Mutations in a minibinder against a SnoaL-like polyketide cyclase

The target is a SnoaL-like polyketide cyclase from Chitinophagaceae, possibly one domain of the full protein. Its site comprises a short helical stretch and nearby loops, offering methionines, other nonpolar side chains and exposed backbone. All structures and effects on binding described here are computed, not measured.

Target sequence: MSLRAFIHDFYENAINGKAKTRALLEPFVADETLLEHVDSFEAGFPLYRVAIEDIVEEGNRIVLRARFHGTHTGNFNGIPASGRTVEVPFMMMYHIEDGKIVQHWLFADTMDLLTQMGMMKRPEAQAAV

Starting binder, 75 residues: SEEERVVDLAKRSSGRYPRERYRVMFDAIKRASDEWTPGTLFLVLDFLVQYLAYVGLDASKLSPEELERIFREAM

Predicted starting complex, target first:
């Protein structure tokens, strides 16, 4: 199976609209910190989805340009449900060995996430001086 | 400790400041909120770094009190 097919299968079968149980994730993920990350976001945003917008692969590594879609109806890291729907672009690098994700690197717009959740305010635009 | 891990993660995430500055920012956030999990504290610290960069402020030139005020205004 190609890495492109693997990543599409991962999101389609274990993530998008799924309860993200260990049984669903274990065929794809060996990285414990990724499992914890998925658990945290599923708790806050039940059945959340990720839209893959672009994939770059080389060797055992995949980089995604992707978009997170979720509604904040659960407790997210101690933050009570806001009821807000968020849509957050992110990039993720996965390292894959023996047919499983063994390491990941997430680059996401934290300011975008927290402001869409209503936890933080967007800064006012400043004129260039 | 959990606090030290949050500070270390935030420094690794952006790398804009010496570690001591991330600790000062972390303490300012803790003074403004005292019931957040480590995961939330990391996100909020990362937010503060991005917020300051967006508005053109240098955290290394701000006092702990100024950082706390700016953070409270962003909440």

The binder initially meets the site mainly through helix 3, helped by the preceding loop and its C-terminal end. Every mutation is in the binder, and each step is built on and compared with the best design so far.

Step 1 combines Thr40Val, Tyr54His and Ala74His. In helix 3, Thr40 hydrogen-bonds to the target's Asn77 backbone and touches Ile79, while Tyr54 lies against target Met111 and Pro123. Ala74, in helix 4, pairs backbones with target Lys121. The set is expected to weaken the complex greatly and is dropped. No reliable pose emerges; losing the threonine hydroxyl and shrinking the aromatic ring may both contribute.

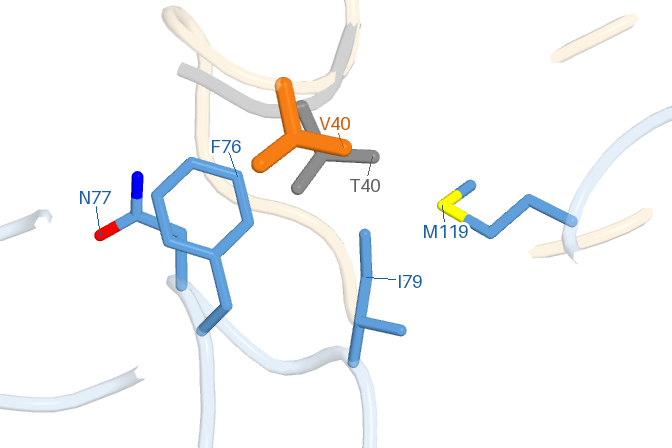
Thr40Val, with the old side chain gray, the new one orange, and target Phe76, Asn77, Ile79 and Met119 blue. Each close-up shows one of several predicted models, with close polar atoms joined by dashes; the discussion ignores those that don't recur across predictions.

Step 2 makes Thr37Leu, Gln50Ser and Tyr54Ile. Loop residue Thr37 and helix 3 residue Gln50 hydrogen-bond to the target backbone at Asn77 and Met111, respectively, and Tyr54 covers target Met111 and Pro123. The prediction is roughly neutral for binding, so the starting design stays. Leu37 bonds to Asn77 through its backbone and adds target Gly78, Ile54 keeps both partners, and Ser50 only grazes Met111. Gains and losses may cancel.

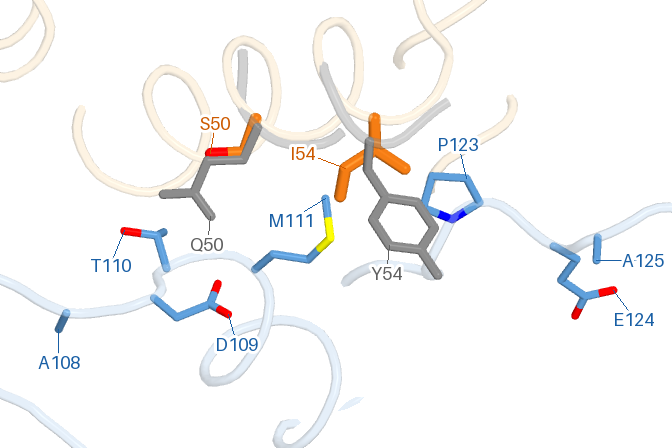
Tyr54Ile and Gln50Ser beside target Thr110, Met111 and Pro123.

Step 3 introduces Glu4Asp, Glu20Arg, Trp36Phe and Pro64Ile. Only loop residue Trp36 has a steady target partner, Met119. Modelled against the target, the variant gains affinity and is carried forward. Phe36 still meets Met119, while binder Leu43 gains target Leu114 and binder Val44 loses target Met120. The smaller ring may let helix 3 settle differently, but no single mutation can be credited.

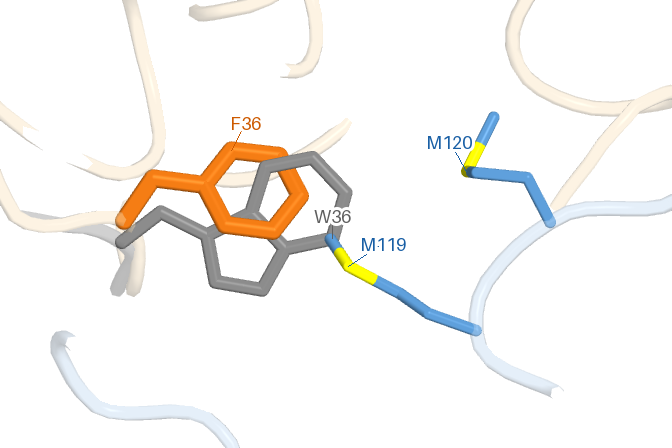
Trp36Phe beside target Met119 and Met120.

Step 4 tests Ser13Ala, Phe42Asp and Val55Thr. Val55, in helix 3, rests on target Pro123; the others have no lasting target contact. Under these mutations, predicted binding is worse, and they are discarded. Thr55 keeps Pro123, but binder Leu43 and Val44 lose target Leu114 and Met119, respectively. A charge replacing Phe42 could unsettle the helix that carries them.

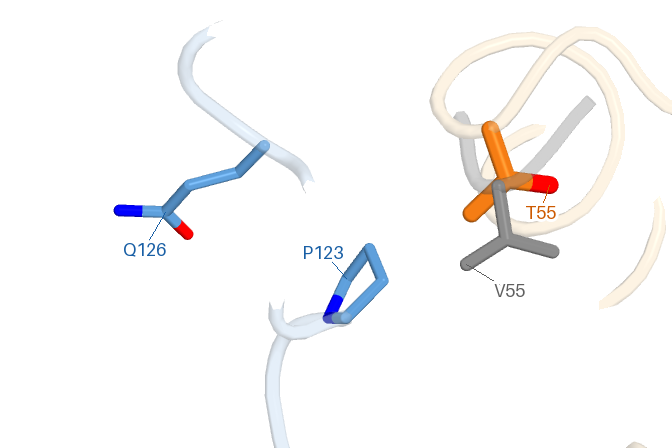
Val55Thr beside target Pro123 and Gln126.

Step 5 makes Thr37Val, Thr40Gln and Val44Leu. Both threonines hydrogen-bond to the target's Asn77 backbone, and Val44 touches target Met119. The trio is expected to strengthen the complex and joins the best design so far. Val37 only brushes the target, but Gln40 pairs backbones with Asn77 and spans target Gly78, Ile79 and Met119, while Leu44 reaches both Met119 and Met120. Binder Gln50 adds bonds to the target backbone at Ala108 and Thr110. Binder Leu43 trades target Thr110 for Asn77, and Phe36 and Met75 lose their packing against the target methionines. The longer side chains at 40 and 44 plausibly fill the space between the target loops better.

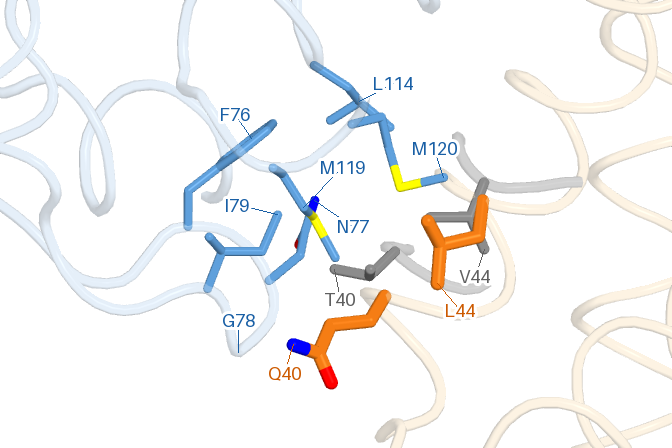
Thr40Gln and Val44Leu among target Asn77, Gly78, Ile79, Met119 and Met120.

Step 6 combines Arg12Met, away from the interface, with Phe71Tyr, Glu73Ile and Ala74Ser in helix 4. Phe71 touches target Met120, Glu73 skims target Lys121, and Ala74 bonds to that lysine's backbone. The set counts as a heavy predicted loss for binding and is dropped. Its placement is uncertain, though a new hydroxyl beside nonpolar Met120 could be costly.

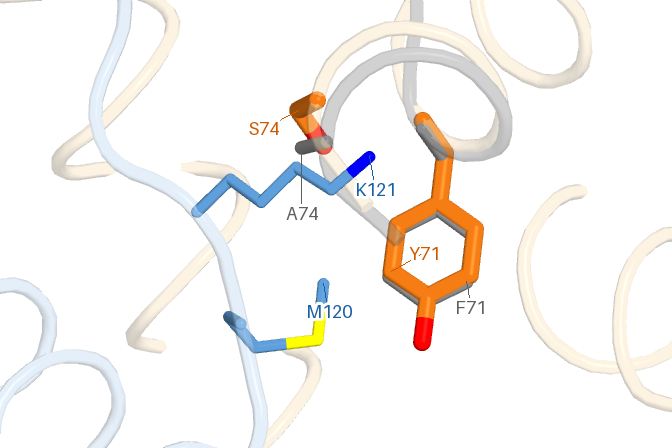
Ala74Ser and Phe71Tyr, overlaid on the earlier pose, with target Met120 and Lys121.

Step 7 introduces Arg12Thr, Ser13Arg and Phe47Leu. The first two positions, in helix 1, lack steady target contacts, whereas Phe47 in helix 3 sits among target Met111, Leu114 and Met120. The variant shows a large loss in computed affinity and is not kept. No dependable pose results; leucine may be too small for this hydrophobic patch.

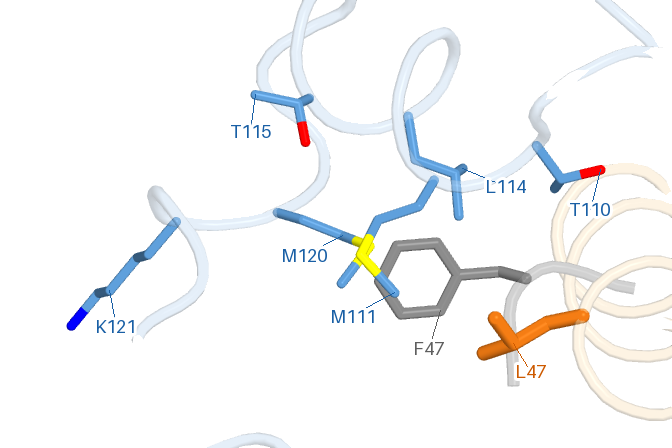
Phe47Leu among target Met111, Leu114 and Met120.

Step 8 tests Asp46Pro, Gln50Met and Ala74Thr. On the target, Asp46 hydrogen-bonds to Thr110, Gln50 to the backbone of Ala108, Thr110 and Met111, and Ala74 to that of Lys121. With these mutations, modelled binding is far worse, and they are rejected. The pose is unresolved, but proline probably distorts helix 3, and methionine cannot reproduce the amide's hydrogen bonds.

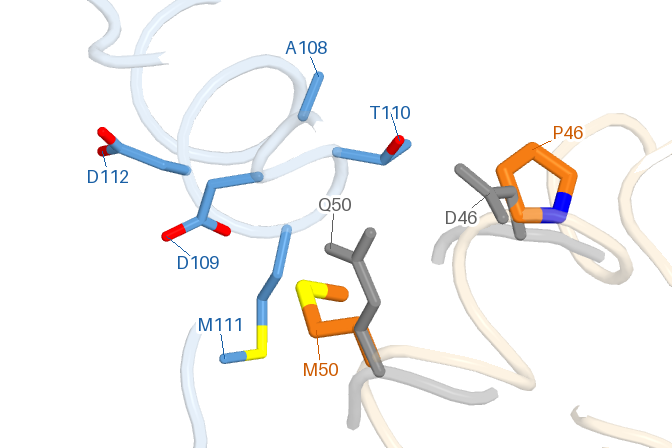
Gln50Met and Asp46Pro, overlaid on the earlier pose, with target Ala108 through Asp112.

Step 9 makes Gly39Ile, Gln40Glu, Leu43Met and Ala74Ser. Gly39 grazes target Asn77, Gln40 bridges the target loops, Leu43 contacts target Phe76, Asn77 and Leu114, and Ala74 pairs with target Lys121. The complex is expected to be much weaker, so none is retained. Without a trustworthy pose, crowding near Asn77 and a charge beside Ile79 remain only possible causes.

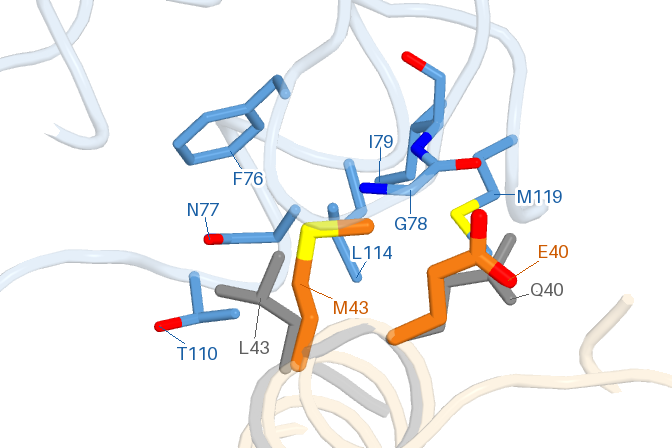
Leu43Met and Gln40Glu, overlaid on the earlier pose, with target Phe76, Asn77, Ile79 and Leu114.

Step 10 combines Ser14Asp, Arg21Thr, Tyr22Leu and Asp46Leu. Only Asp46 steadily engages the target, touching and hydrogen-bonding to Thr110. This set is a predicted winner for binding and is carried forward. Leu46 gives up the bond but still rests against Thr110. A nonpolar side chain may suit the threonine methyl and avoid burying a charge, although the other mutations could also contribute.

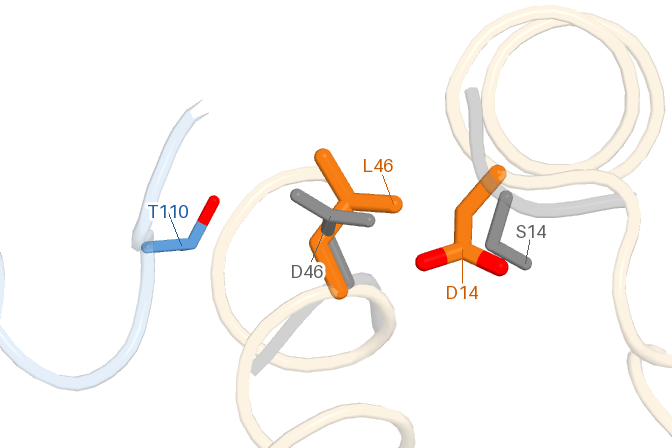
Asp46Leu and Ser14Asp, shown with target Thr110.

Step 11 introduces Gly39Arg, Leu43Phe, Val55Lys and Phe71Asp. On the target, Gly39 lies near Asn77, Leu43 against Phe76, Asn77 and Leu114, Val55 against Pro123, and Phe71 against Met120. The variant loses much of its modelled affinity and is set aside. It has no convincing pose; charges at nonpolar contacts and extra bulk at position 43 are plausible liabilities.

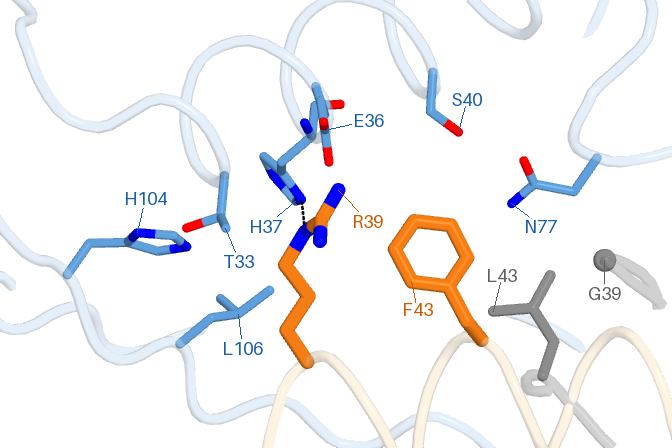
Leu43Phe and Gly39Arg, shown with target Glu36, His37, Asn77, His104 and Leu106.

Step 12 tests Gly39Ala, Phe47Tyr, Phe71Tyr and Met75Gln. Gly39 borders target Asn77, both phenylalanines touch target Met120, and the terminal Met75 hydrogen-bonds through its backbone to target Lys121. Under this set, predicted binding is far worse, and the best design so far stands. New contacts cannot be assigned, but the nonpolar surroundings of position 47 may not accept a hydroxyl.

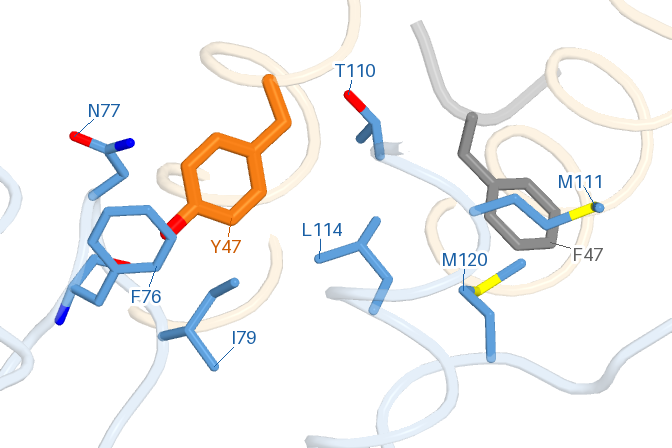
Phe47Tyr, overlaid on the earlier pose, with target Phe76, Met111, Leu114 and Met120.

Step 13 makes Leu44Gly, Leu46Lys and Phe47Gly, at positions that together cover target Thr110, Met111, Leu114, Met119 and Met120. These mutations are expected to weaken the complex severely and are dropped. No clear pose remains. The glycines remove central hydrophobic side chains and probably loosen helix 3 as well.

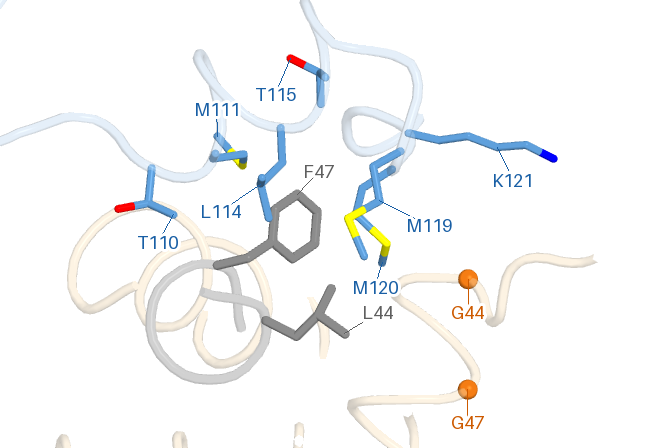
Phe47Gly and Leu44Gly, overlaid on the earlier pose, with target Met111, Leu114, Met119 and Met120.

Step 14 combines Val37Ser, Gln40Thr, Leu44Ala and Ala59Pro. Val37 now touches target Gly78, Gln40 bonds to the backbone of target Asn77 and Gly78, and Leu44 meets target Met119 and Met120; loop residue Ala59 has no steady partner. The prediction is a major setback for binding, so the set is discarded. The pose is uncertain. Since earlier designs accommodate Thr40, the shortened side chain at 44 or the new proline may matter more.

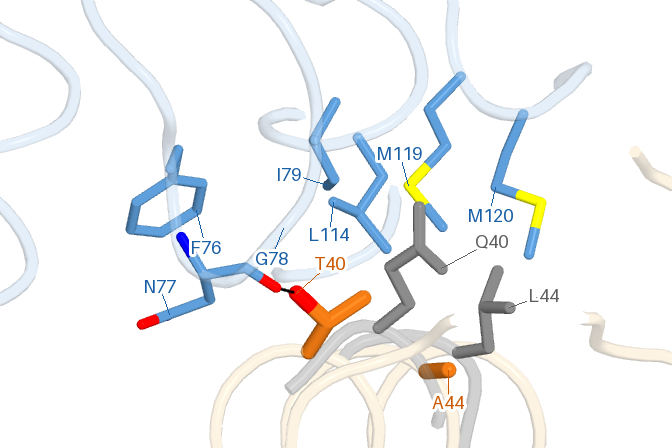
Gln40Thr and Leu44Ala among target Asn77, Gly78, Met119 and Met120.

Step 15 introduces Leu9Ala in helix 1, Pro18Ser in a loop, and Val55Thr. Only Val55 consistently touches the target, at Pro123. The variant gains computed affinity and is kept. Thr55 retains that contact, so the interface does not explain the gain. Val55Thr also appears in step 4 with the opposite outcome, suggesting that the accompanying mutations or the background make the difference.

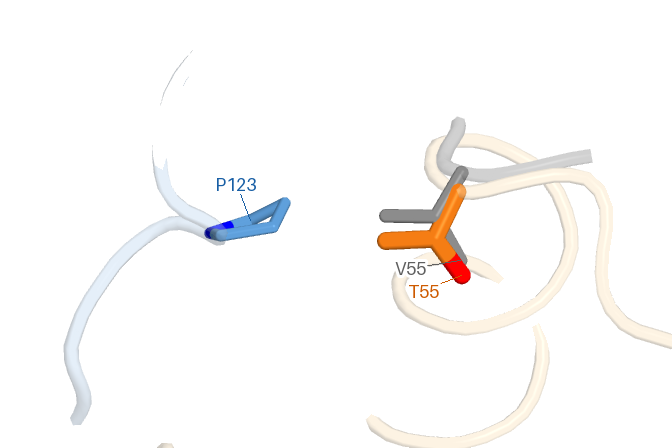
Val55Thr beside target Pro123.

Step 16 tests Phe36Gln, Leu44Val, Ala74Met and Met75Phe. Leu44 lies against target Met119 and Met120, Ala74 pairs with target Lys121, and Phe36 and Met75 only skim the same loop. Under these mutations, predicted binding is far worse, and they are not adopted. No reliable pose is available; shorter reach at 44 and a bulkier C-terminus may disturb the fit to this loop.

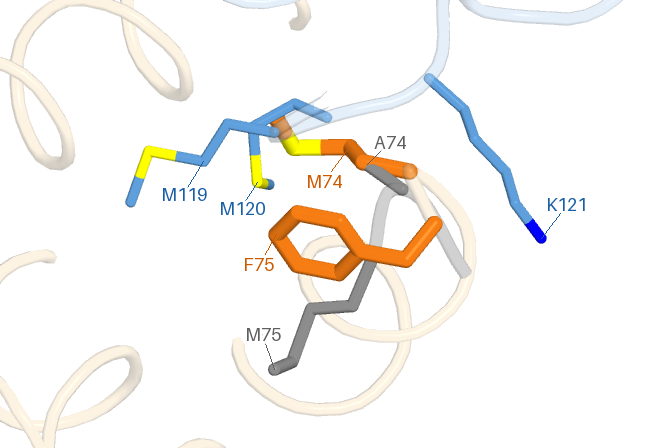
Ala74Met and Met75Phe, overlaid on the earlier pose, with target Met119, Met120 and Lys121.

The best design overall comes from step 15 and accumulates the mutations of steps 3, 5, 10 and 15. It is predicted to bind far better than the start, with a confidently modelled interface.

Final binder: SEEDRVVDAAKRSDGRYSRRTLRVMFDAIKRASDEFVPGQLFLLLLFLVQYLAYTGLDASKLSIEELERIFREAM

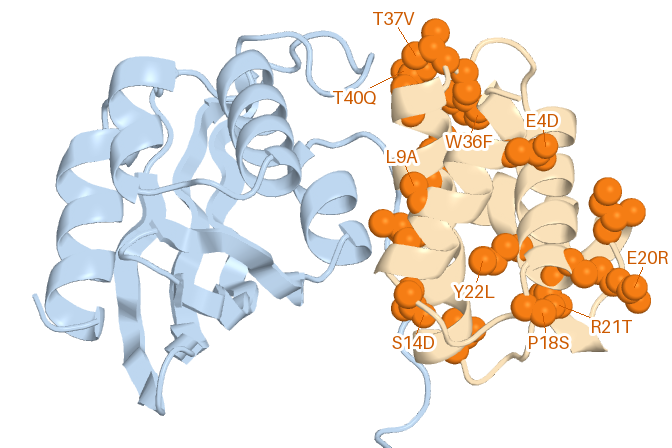
The final complex, with the target pale blue, the binder pale orange, and side chains that differ from the start as orange spheres.

For this target, the predictions favor an intact helix with a hydrophobic face flanked by hydrogen bonds to the target backbone. Binder Leu43 covers target Phe76 and Leu114, Leu44 reaches Met119 and Met120, and Phe47 sits among Met111, Leu114 and Met120, with binder Phe71 also meeting Met120. Glutamine suits binder position 40, at target Asn77 and Gly78, and position 50, at target Ala108, Thr110 and Met111, although serine at 50 is tolerated in an early combination. Around this center, the favored binder has leucine at 46 against target Thr110, uncharged side chains at 51, 54 and 55 around target Pro123, and a small alanine at 74 pairing backbones with target Lys121.

The predictions disfavor combinations that replace Phe47, Phe71 or Ala74, shorten Leu44, put charges on the hydrophobic face, or add proline or glycine to helix 3. Because every step changes several residues, these preferences are inferences from groups of mutations.